# Variants of a minibinder against uridine kinase

The target is a bacterial uridine kinase.

Target sequence: MDSINQPFVIGIGGGTGSGKTYIAKQLQKIDPSKIILISHDHYYKDRSDIPLEDRKKINYDEPAAIDGDLFAKQMLALKSGHSIDMPLYDFSTHTRQNTTQKVKPAPVIIIEGILILTDKRIRDLLDLTIFVEADPDIRLARRLERDIGERDRSFEESINQYLISAQPMHDKYVEPGKDEADIIINNNRTIEELEDALETIRARILEVLENSN

Starting binder sequence: NKMEELEKEKQELLEQLHFVLKGIRVALRKLRKAKANSEEAKDLYAKLEEYLVELDELLAQYQEVLKEMKKEKQ

Predicted complex (target, then binder):
């Protein structure tokens, strides 16, 4: 049993293209040896049981696409001081890889994802809940940059996916998570304004780390 | 014919969408570097607002063309 006395769990929600992953990584950089970052995106259900062309048609923006039971089980284990074997997801093939990554608990655990606030089992584990907001059109522009560069999608495919799936699912499942947040960060501003909003969170993390040993 | 005309309209809208979204991205990158409350930031916010209005209009037109193409295929 790893000897971590009650990890502090931070949840970072927000829509695709909001900048939540950037913010999560900036917070982890405060002390990478004592802060772990868990991406909810690795917990998509494995659908290697169907052909790739059919996997591409799955709605990945709804909660049903997530292995919610595994995620909730593993996050509870981490907060309880136990190591997990975290799944690794291949976004180019839409399959779960054959290998996992061992993750040990740490004094601070950051969980980030578009759908993390839809599951009460996860909300109940969070000591601090952050929602990163950005205007829908700004989120679309940022998502397109990522999709073309990282996921090998055409511009037309990306627009169609946004209209059919991402936008309606955001309104239904993602945006309501804002009401659960302790802190709301608006990521439509200058970097100077963003850094001001982050400073309170950094101070809280440093306080937690100081008290952990 | 109708389908050929609709396909041409779709491609024109996709080109316009691409241009506006690039404009938004450029404005956002410049805004990130701008001093808060500066004249540069104010100009970028105004430019961004114009792009956002245009984007909403283009998205609505694109959705309508897709709807018409679906009806034509039936």
């Amino acid at each position: 049993m790893d000897s971590i006395n009650q990890p502090f769990v931070i949840g970072i929600g927000g829509g695709t293209g909001s900048g939540k992953t950037y913010i999560a990584k900036q917070l982890q950089k405060i002390d990478p040896s004592k802060i772990i970052l868990i991406s909810h995106d690795h917990y998509y259900k494995d659908r290697s049981d169907i052909p790739l062309e059919d996997r591409k048609k799955i709605n990945y923006d709804e909660p049903a696409a997530i292995d919610g039971d595994l995620f909730a089980k593993q996050m509870l284990a981490l907060k309880s001081g136990h190591s997990i074997d975290m799944p690794l997801y291949d976004f180019s093939t839409h399959t779960r890889q054959n290998t996992t990554q061992k993750v040990k608990p740490a004094p601070v655990i950051i969980i980030e994802g578009i759908l993390i606030l839809t599951d009460k089992r996860i909300r109940d584990l969070l000591d601090l809940t952050i929602f990163v907001e950005a205007d829908p059109d700004i989120r679309l522009a940022r998502r397109l940059e990522r999709d073309i560069g990282e996921r090998d999608r055409s511009f037309e495919e990306s627009i169609n996916q946004y209209l059919i799936s991402a936008q309606p699912m955001h309104d239904k499942y993602v945006e309501p998570g804002k009401d659960e947040a302790d802190i709301i960060i608006n990521n439509n501003r200058t970097i100077e304004e963003l850094e001001d909003a982050l400073e309170t969170i950094r101070a809280r993390i440093l306080e937690v780390l100081e008290n952990s040993n | 014919n109708k389908m050929e005309e609709l396909e041409k309209e779709k491609q024109e809208l996709l080109e316009q969408l691409h241009f506006v979204l690039k404009g938004i991205r450029v404005a956002l990158r410049k805004l990130r570097k701008a001093k808060a409350n500066s004249e540069e930031a104010k100009d970028l916010y105004a430019k961004l607002e114009e792009y956002l209005v245009e984007l909403d209009e283009l998205l609505a037109q694109y959705q309508e063309v897709l709807k018409e193409m679906k009806k034509e295929k039936q």

All structures and binding effects here are computed predictions, and none has been measured.

## 1. Leu14 to Phe and Arg32 to Gln

The starting binder is the first parent. On its first helix, Leu14 rests against target Phe155 and Glu156, and Arg32 makes a backbone-to-backbone hydrogen bond with target Ile191. Consider Leu14 to Phe with Arg32 to Gln: the pair is predicted to hurt binding. The mutant cannot be placed reliably on the target, so neither edit can be singled out. Both are dropped.

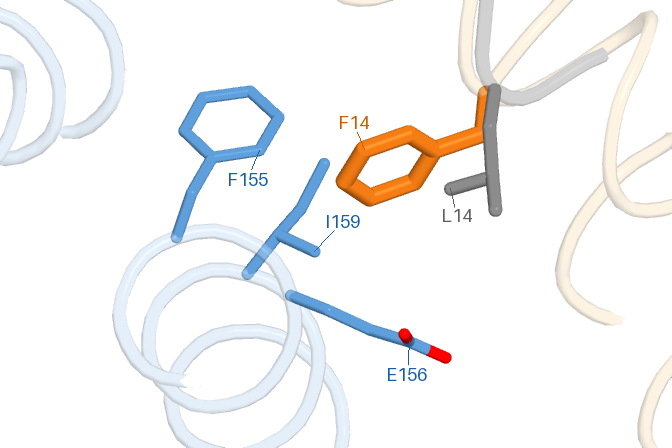
Leu14 to Phe near target Phe155, Glu156 and Ile159, with the old side chain gray, the new one orange and target residues blue. These views use one predicted model apiece and draw its polar contacts as dashes; some don't hold up in repeat predictions, and the text doesn't count them.

## 2. Leu17 to Arg

Binder Leu17 also touches target Phe155. With Leu17 to Arg, the modelled binder appears to bind less tightly. Its position is uncertain, but a charge is probably costly on this hydrophobic patch. The parent stays.

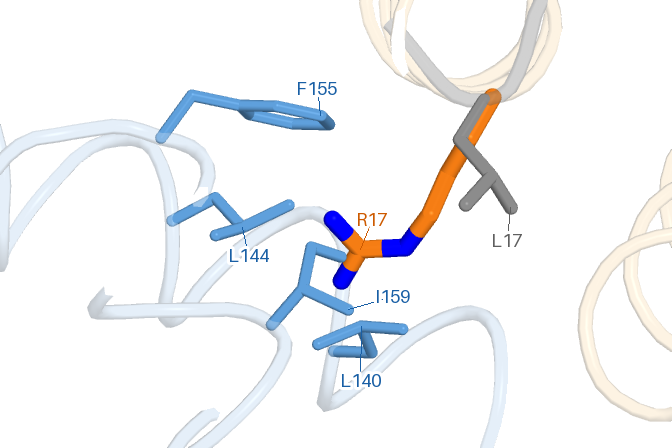
Leu17 to Arg, overlaid on the parent's pose, with target Leu140, Leu144, Phe155 and Ile159.

## 3. Leu31 to Phe and Tyr62 to Phe

Binder Leu31 touches target Thr190. Tyr62, on the binder's second helix, lies against target Ile159 and Leu163 and hydrogen-bonds to Asn160. Changing both to Phe leaves the predicted hold looser than the parent's. No dependable pose emerges. Losing the tyrosine hydroxyl could be responsible, as could extra bulk at position 31. Neither edit is kept.

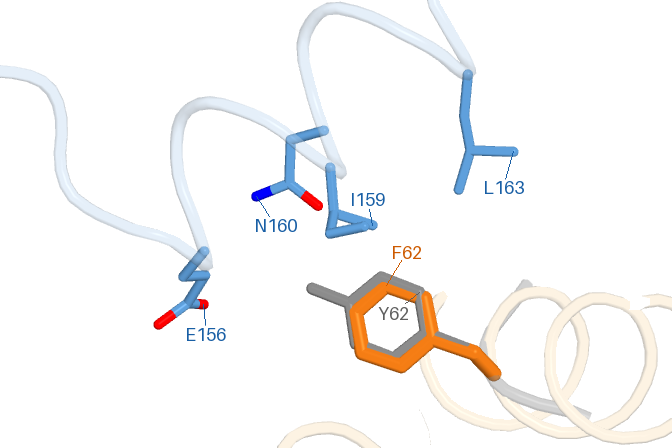
Tyr62 to Phe, overlaid on the parent's pose, with target Ile159, Asn160 and Leu163.

## 4. Leu55 to Tyr

Binder Leu55 sits against target Asp137. As for Leu55 to Tyr, predicted binding is essentially unaffected. The ring keeps that contact and reaches target Leu140, while binder Tyr62 loses touch with target Ile159. The gain and loss may cancel, and Leu55 stays.

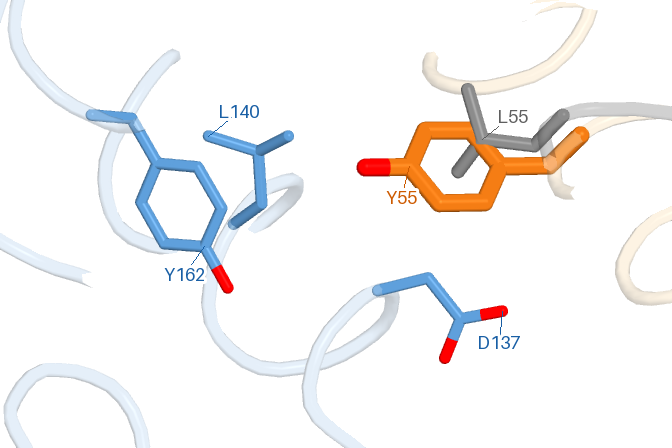
Leu55 to Tyr beside target Asp137, Leu140 and Tyr162.

## 5. Tyr45 to Phe

Binder Tyr45, on the second helix, only grazes target Asn188, Arg189, Thr190 and Glu193. Computed affinity after Tyr45 to Phe: about unchanged. Phe45 settles against target Arg189, and the hydroxyl seems to matter little. The parent stands.

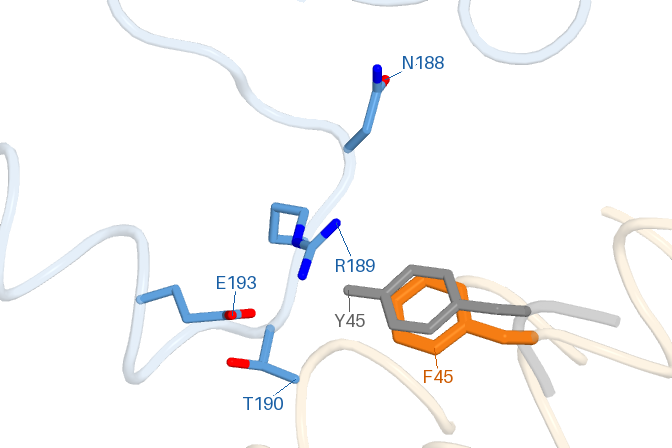
Tyr45 to Phe near target Asn188, Arg189, Thr190 and Glu193.

## 6. Arg25 to Val

Arg25, on the binder's first helix, leans on target Glu145. For the Arg25 to Val mutant, the interface is predicted to bind better. Val25 keeps that contact and adds target Ala141. Arginine makes no salt bridge here despite the opposite charges, so a compact nonpolar side chain may use the space better. This mutant becomes the parent.

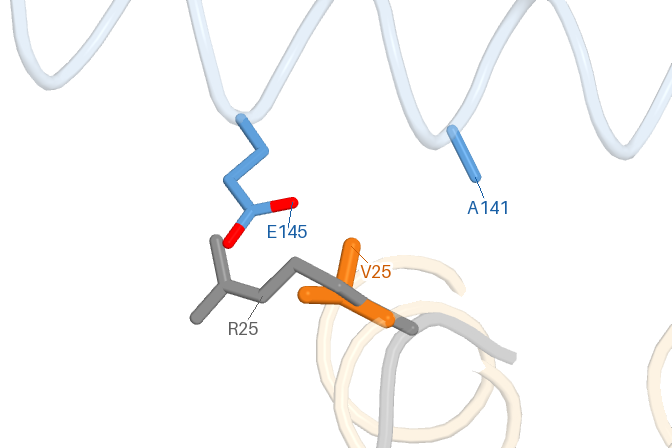
Arg25 to Val facing target Ala141 and Glu145.

## 7. His18 to Tyr and Tyr45 to Arg

In this parent, His18 touches target Phe155 and Tyr45 touches target Arg189. Take His18 to Tyr with Tyr45 to Arg: together they hurt predicted binding. Tyr18 still meets Phe155, while Arg45 trades the Arg189 contact for a salt bridge with target Glu193. An exposed bridge may not repay the lost packing, though the larger ring at position 18 could also be the cause. Both are dropped.

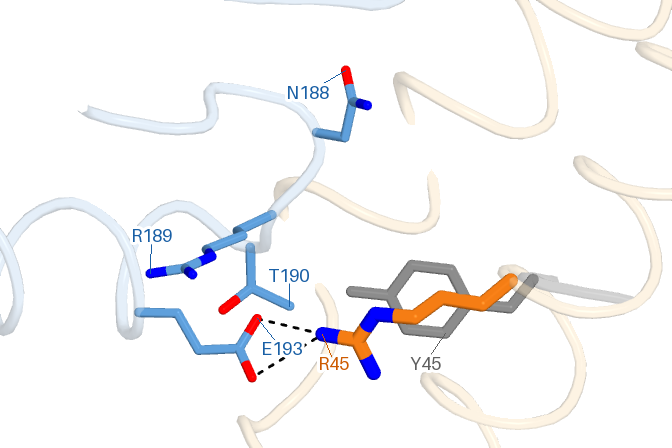
Tyr45 to Arg near target Arg189 and Glu193.

## 8. Leu17 to Met

Binder Leu17 lies against target Phe155. With Leu17 to Met, the modelled binder appears to bind about as tightly. Met17 keeps the contact, suggesting that a flexible hydrophobic chain of similar size is tolerated. The parent keeps Leu17.

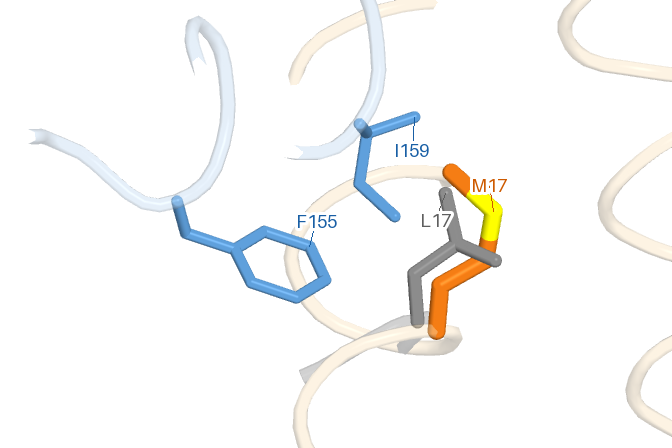
Leu17 to Met beside target Phe155 and Ile159.

## 9. Val25 to Leu and Leu28 to Phe

Binder Val25 touches target Ala141 and Glu145, while Leu28 hardly reaches target Ile138 and Arg142. Val25 to Leu with Leu28 to Phe leaves the predicted hold far tighter.

Leu25 adds target Arg142 to its contacts, and Phe28 fits against target Ile138 and Asn188. Nearby, binder Ile24 gains target Asp137 and Ile138, and binder Leu31 gains target Arg189. Two close approaches of like charges disappear: binder Arg32 with target Arg142, and binder Asp56 with target Asp137. The larger side chains probably fill space between the target's helix and loop and seat the binder better, though their shares cannot be separated. Both enter the parent.

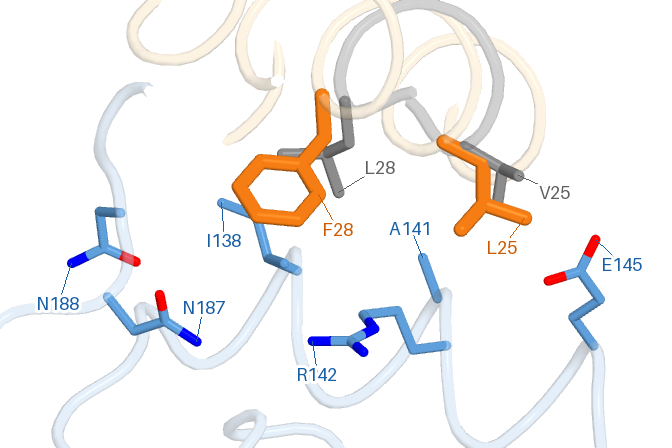
Val25 to Leu and Leu28 to Phe among target Ile138, Ala141, Arg142, Glu145 and Asn188.

## 10. Leu17 to Trp and Lys35 to Glu

Binder Leu17 contacts target Phe155, and Lys35, in the binder's loop, skims target Thr190 and Glu192. On Leu17 to Trp with Lys35 to Glu, predicted binding suffers badly. The mutant has no well-defined pose. Tryptophan may be too large, and glutamate may repel target Glu192. Neither is kept.

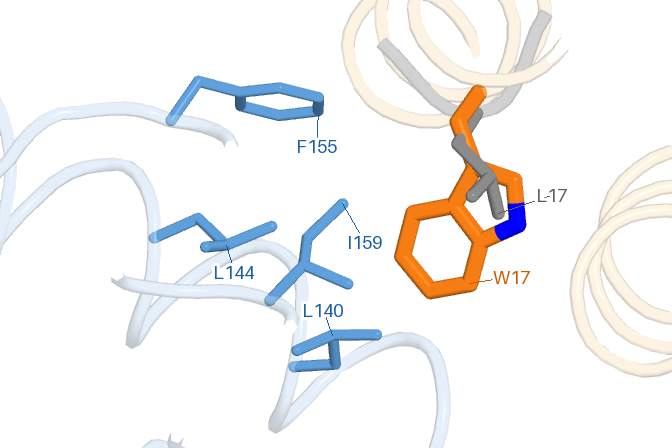
Leu17 to Trp with target Leu140, Leu144, Phe155 and Ile159.

## 11. Ile24 to Arg and Arg32 to Gln

Binder Ile24 touches target Asp137, Ile138 and Ala141. Binder Arg32 hydrogen-bonds to target Asn187 and the backbones of Arg189 and Ile191. Expected affinity after Ile24 to Arg and Arg32 to Gln: roughly unchanged.

Arg24 forms salt bridges with target Asp135 and Asp137, but both it and binder Leu21 lose target Ala141. Of the hydrogen bonds at position 32, Gln keeps only the one to Ile191. The new charge pairs may just offset the losses, and the parent stays.

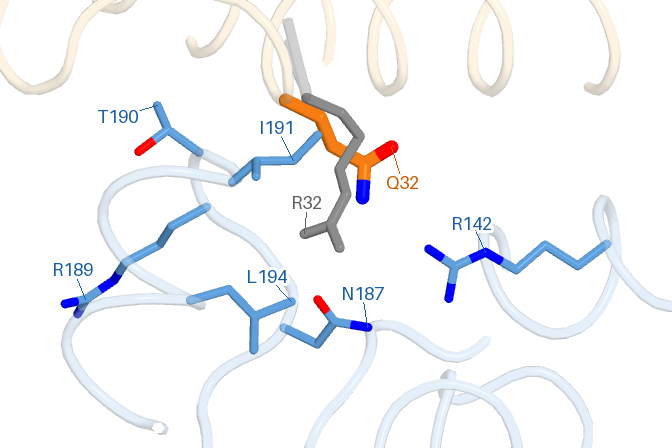
Arg32 to Gln near target Asn187, Arg189 and Ile191.

## 12. Leu31 to Asp and Lys35 to Tyr

Binder Leu31 rests on target Arg189, and Lys35 brushes target Thr190 and Glu192. For the mutant with Leu31 to Asp and Lys35 to Tyr, the modelled interface binds far worse. Neither new residue holds a lasting contact, and binder Ile24 comes away from target Asp137, Ile138 and Ala141. Losing leucine's nonpolar surface plausibly unseats this stretch, although Tyr35 may contribute. Both are dropped.

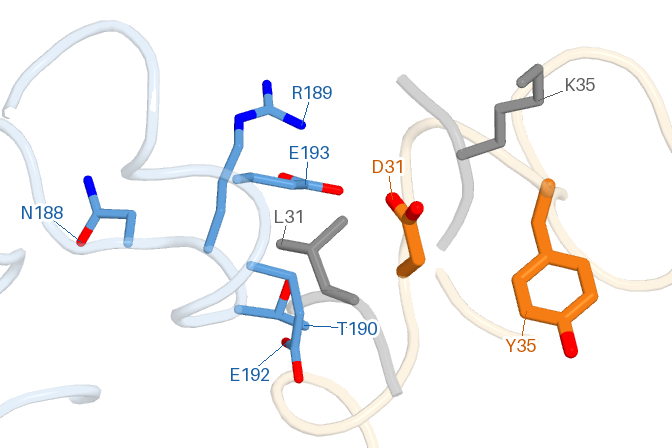
Leu31 to Asp and Lys35 to Tyr near target Arg189, Thr190 and Glu192.

## 13. Lys35 to Arg

Binder Lys35 lies just within reach of target Thr190 and Glu192. Consider Lys35 to Arg: it makes little difference to predicted binding. Arginine keeps the charge and the same glancing contacts, which likely explains the result. Lys35 stays.

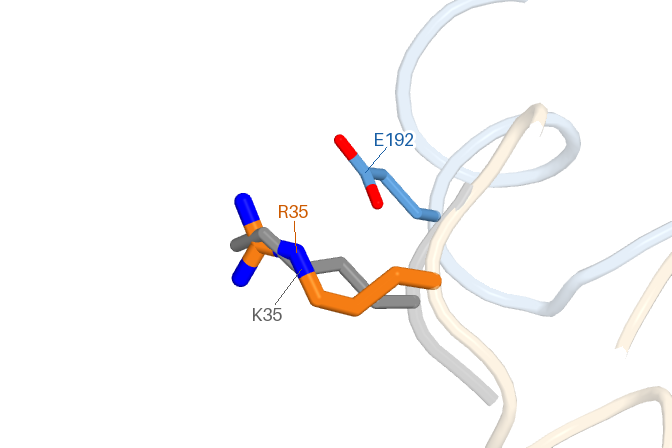
Lys35 to Arg beside target Glu192.

## 14. Leu52 to Arg

Leu52, on the binder's second helix, touches target Asp137. With Leu52 to Arg, the binder is predicted to bind more tightly. Arg52 touches the same residue without a salt bridge, so the contacts alone do not explain the gain. General attraction to the acidic side chain is one possibility. This mutant becomes the parent.

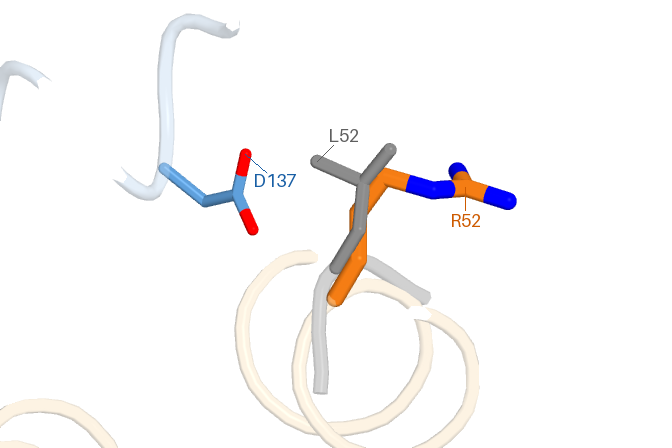
Leu52 to Arg beside target Asp137.

## 15. Leu14 to Arg and Leu25 to Glu

Binder Leu14 meets target Phe155 and Glu156, and Leu25 meets target Arg142 and Glu145. Leu14 to Arg with Leu25 to Glu leaves the computed hold far looser. Arg14 gains a salt bridge to Glu156, but Glu25 puts negative charge beside Glu145, which loses its bridge to binder Arg29. Repulsion is a likely cause, though replacing Leu14 may also cost. The parent stands.

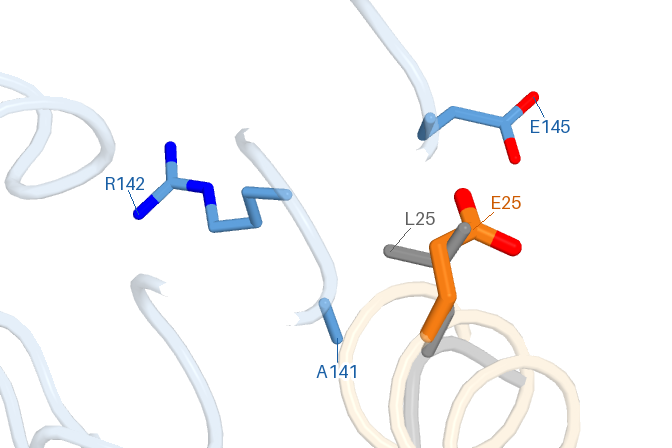
Leu25 to Glu facing target Ala141, Arg142 and Glu145.

## 16. Leu14 to Phe

Binder Leu14, against target Phe155 and Glu156, is now edited alone. In the case of Leu14 to Phe, predicted binding suffers greatly. Phe14 touches the same residues, so the contacts offer no explanation, but a rigid ring may fit poorly. This edit could also account for the loss in mutant 1, although that parent differs. Leu14 stays.

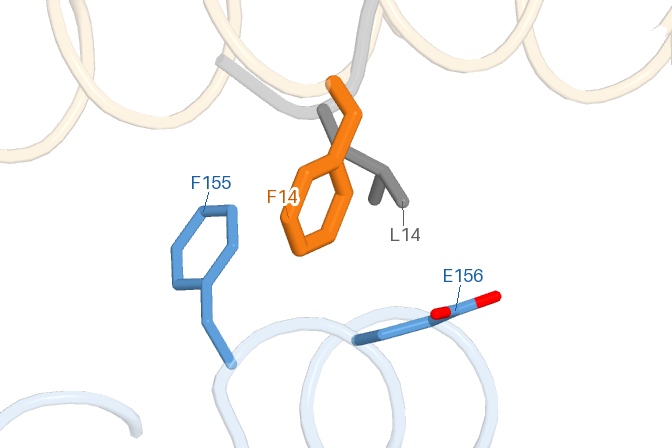
Leu14 to Phe against target Phe155 and Glu156.

## 17. Leu14 to Trp and Phe28 to Gln

Binder Leu14 touches target Phe155 and Glu156, while Phe28 spans target Ile138, Arg142 and Asn188. Predicted affinity after Leu14 to Trp and Phe28 to Gln: sharply reduced. Trp14 keeps its neighbors, Gln28 retains only Ile138, and binder Arg32 loses its hydrogen bond to target Arg189 and its packing against Ile191. Both bulk at position 14 and the missing ring at 28 may contribute. Neither edit is kept.

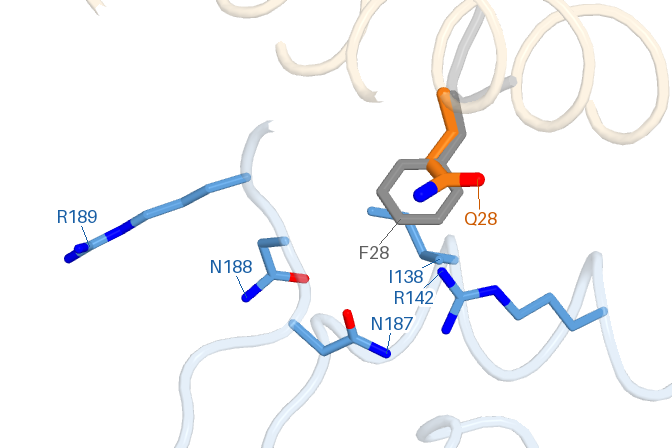
Phe28 to Gln among target Ile138, Arg142 and Asn188.

## The resulting design

The best design is mutant 14, predicted to bind far better than the start. Its net edits are Arg25 to Leu, Leu28 to Phe and Leu52 to Arg.

Final binder sequence: NKMEELEKEKQELLEQLHFVLKGILVAFRKLRKAKANSEEAKDLYAKLEEYRVELDELLAQYQEVLKEMKKEKQ

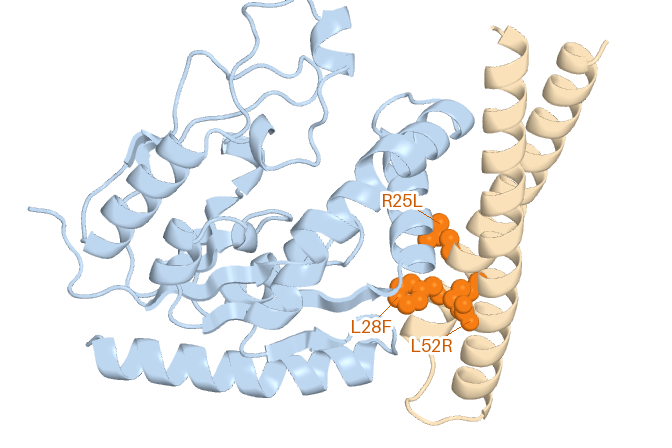
The final complex, with the target pale blue, the binder pale orange and side chains that differ from the start as orange spheres.

## What this target wants

The predictions favor a largely hydrophobic face on the binder's first helix. Leu14, Leu17, His18 and Leu21 gather around target Phe155, with leucine preferred at 14 and leucine or methionine at 17. Farther along, binder Ile24, Leu25, Phe28 and Leu31 cover the target helix from Asp137 to Glu145 and the neighboring loop. Here the larger pair of Leu25 and Phe28 gives the greatest predicted gain.

Polar contacts border this face. Binder Lys10 and Arg29 pair with target Glu156 and Glu145, and binder Arg32 hydrogen-bonds to the target loop. On the second helix, the predictions favor Arg52 beside target Asp137, while Tyr62 offers a ring to target Ile159 and Leu163 and a hydrogen bond to Asn160.

They disfavor an aromatic ring at binder position 14 and arginine at 17. On the weaker evidence of paired edits, they also disfavor tryptophan at 17, acids at 25 or 31, and glutamine at 28. None of the mutants whose new side chains form salt bridges improves predicted binding, so preserving nonpolar packing appears to come first.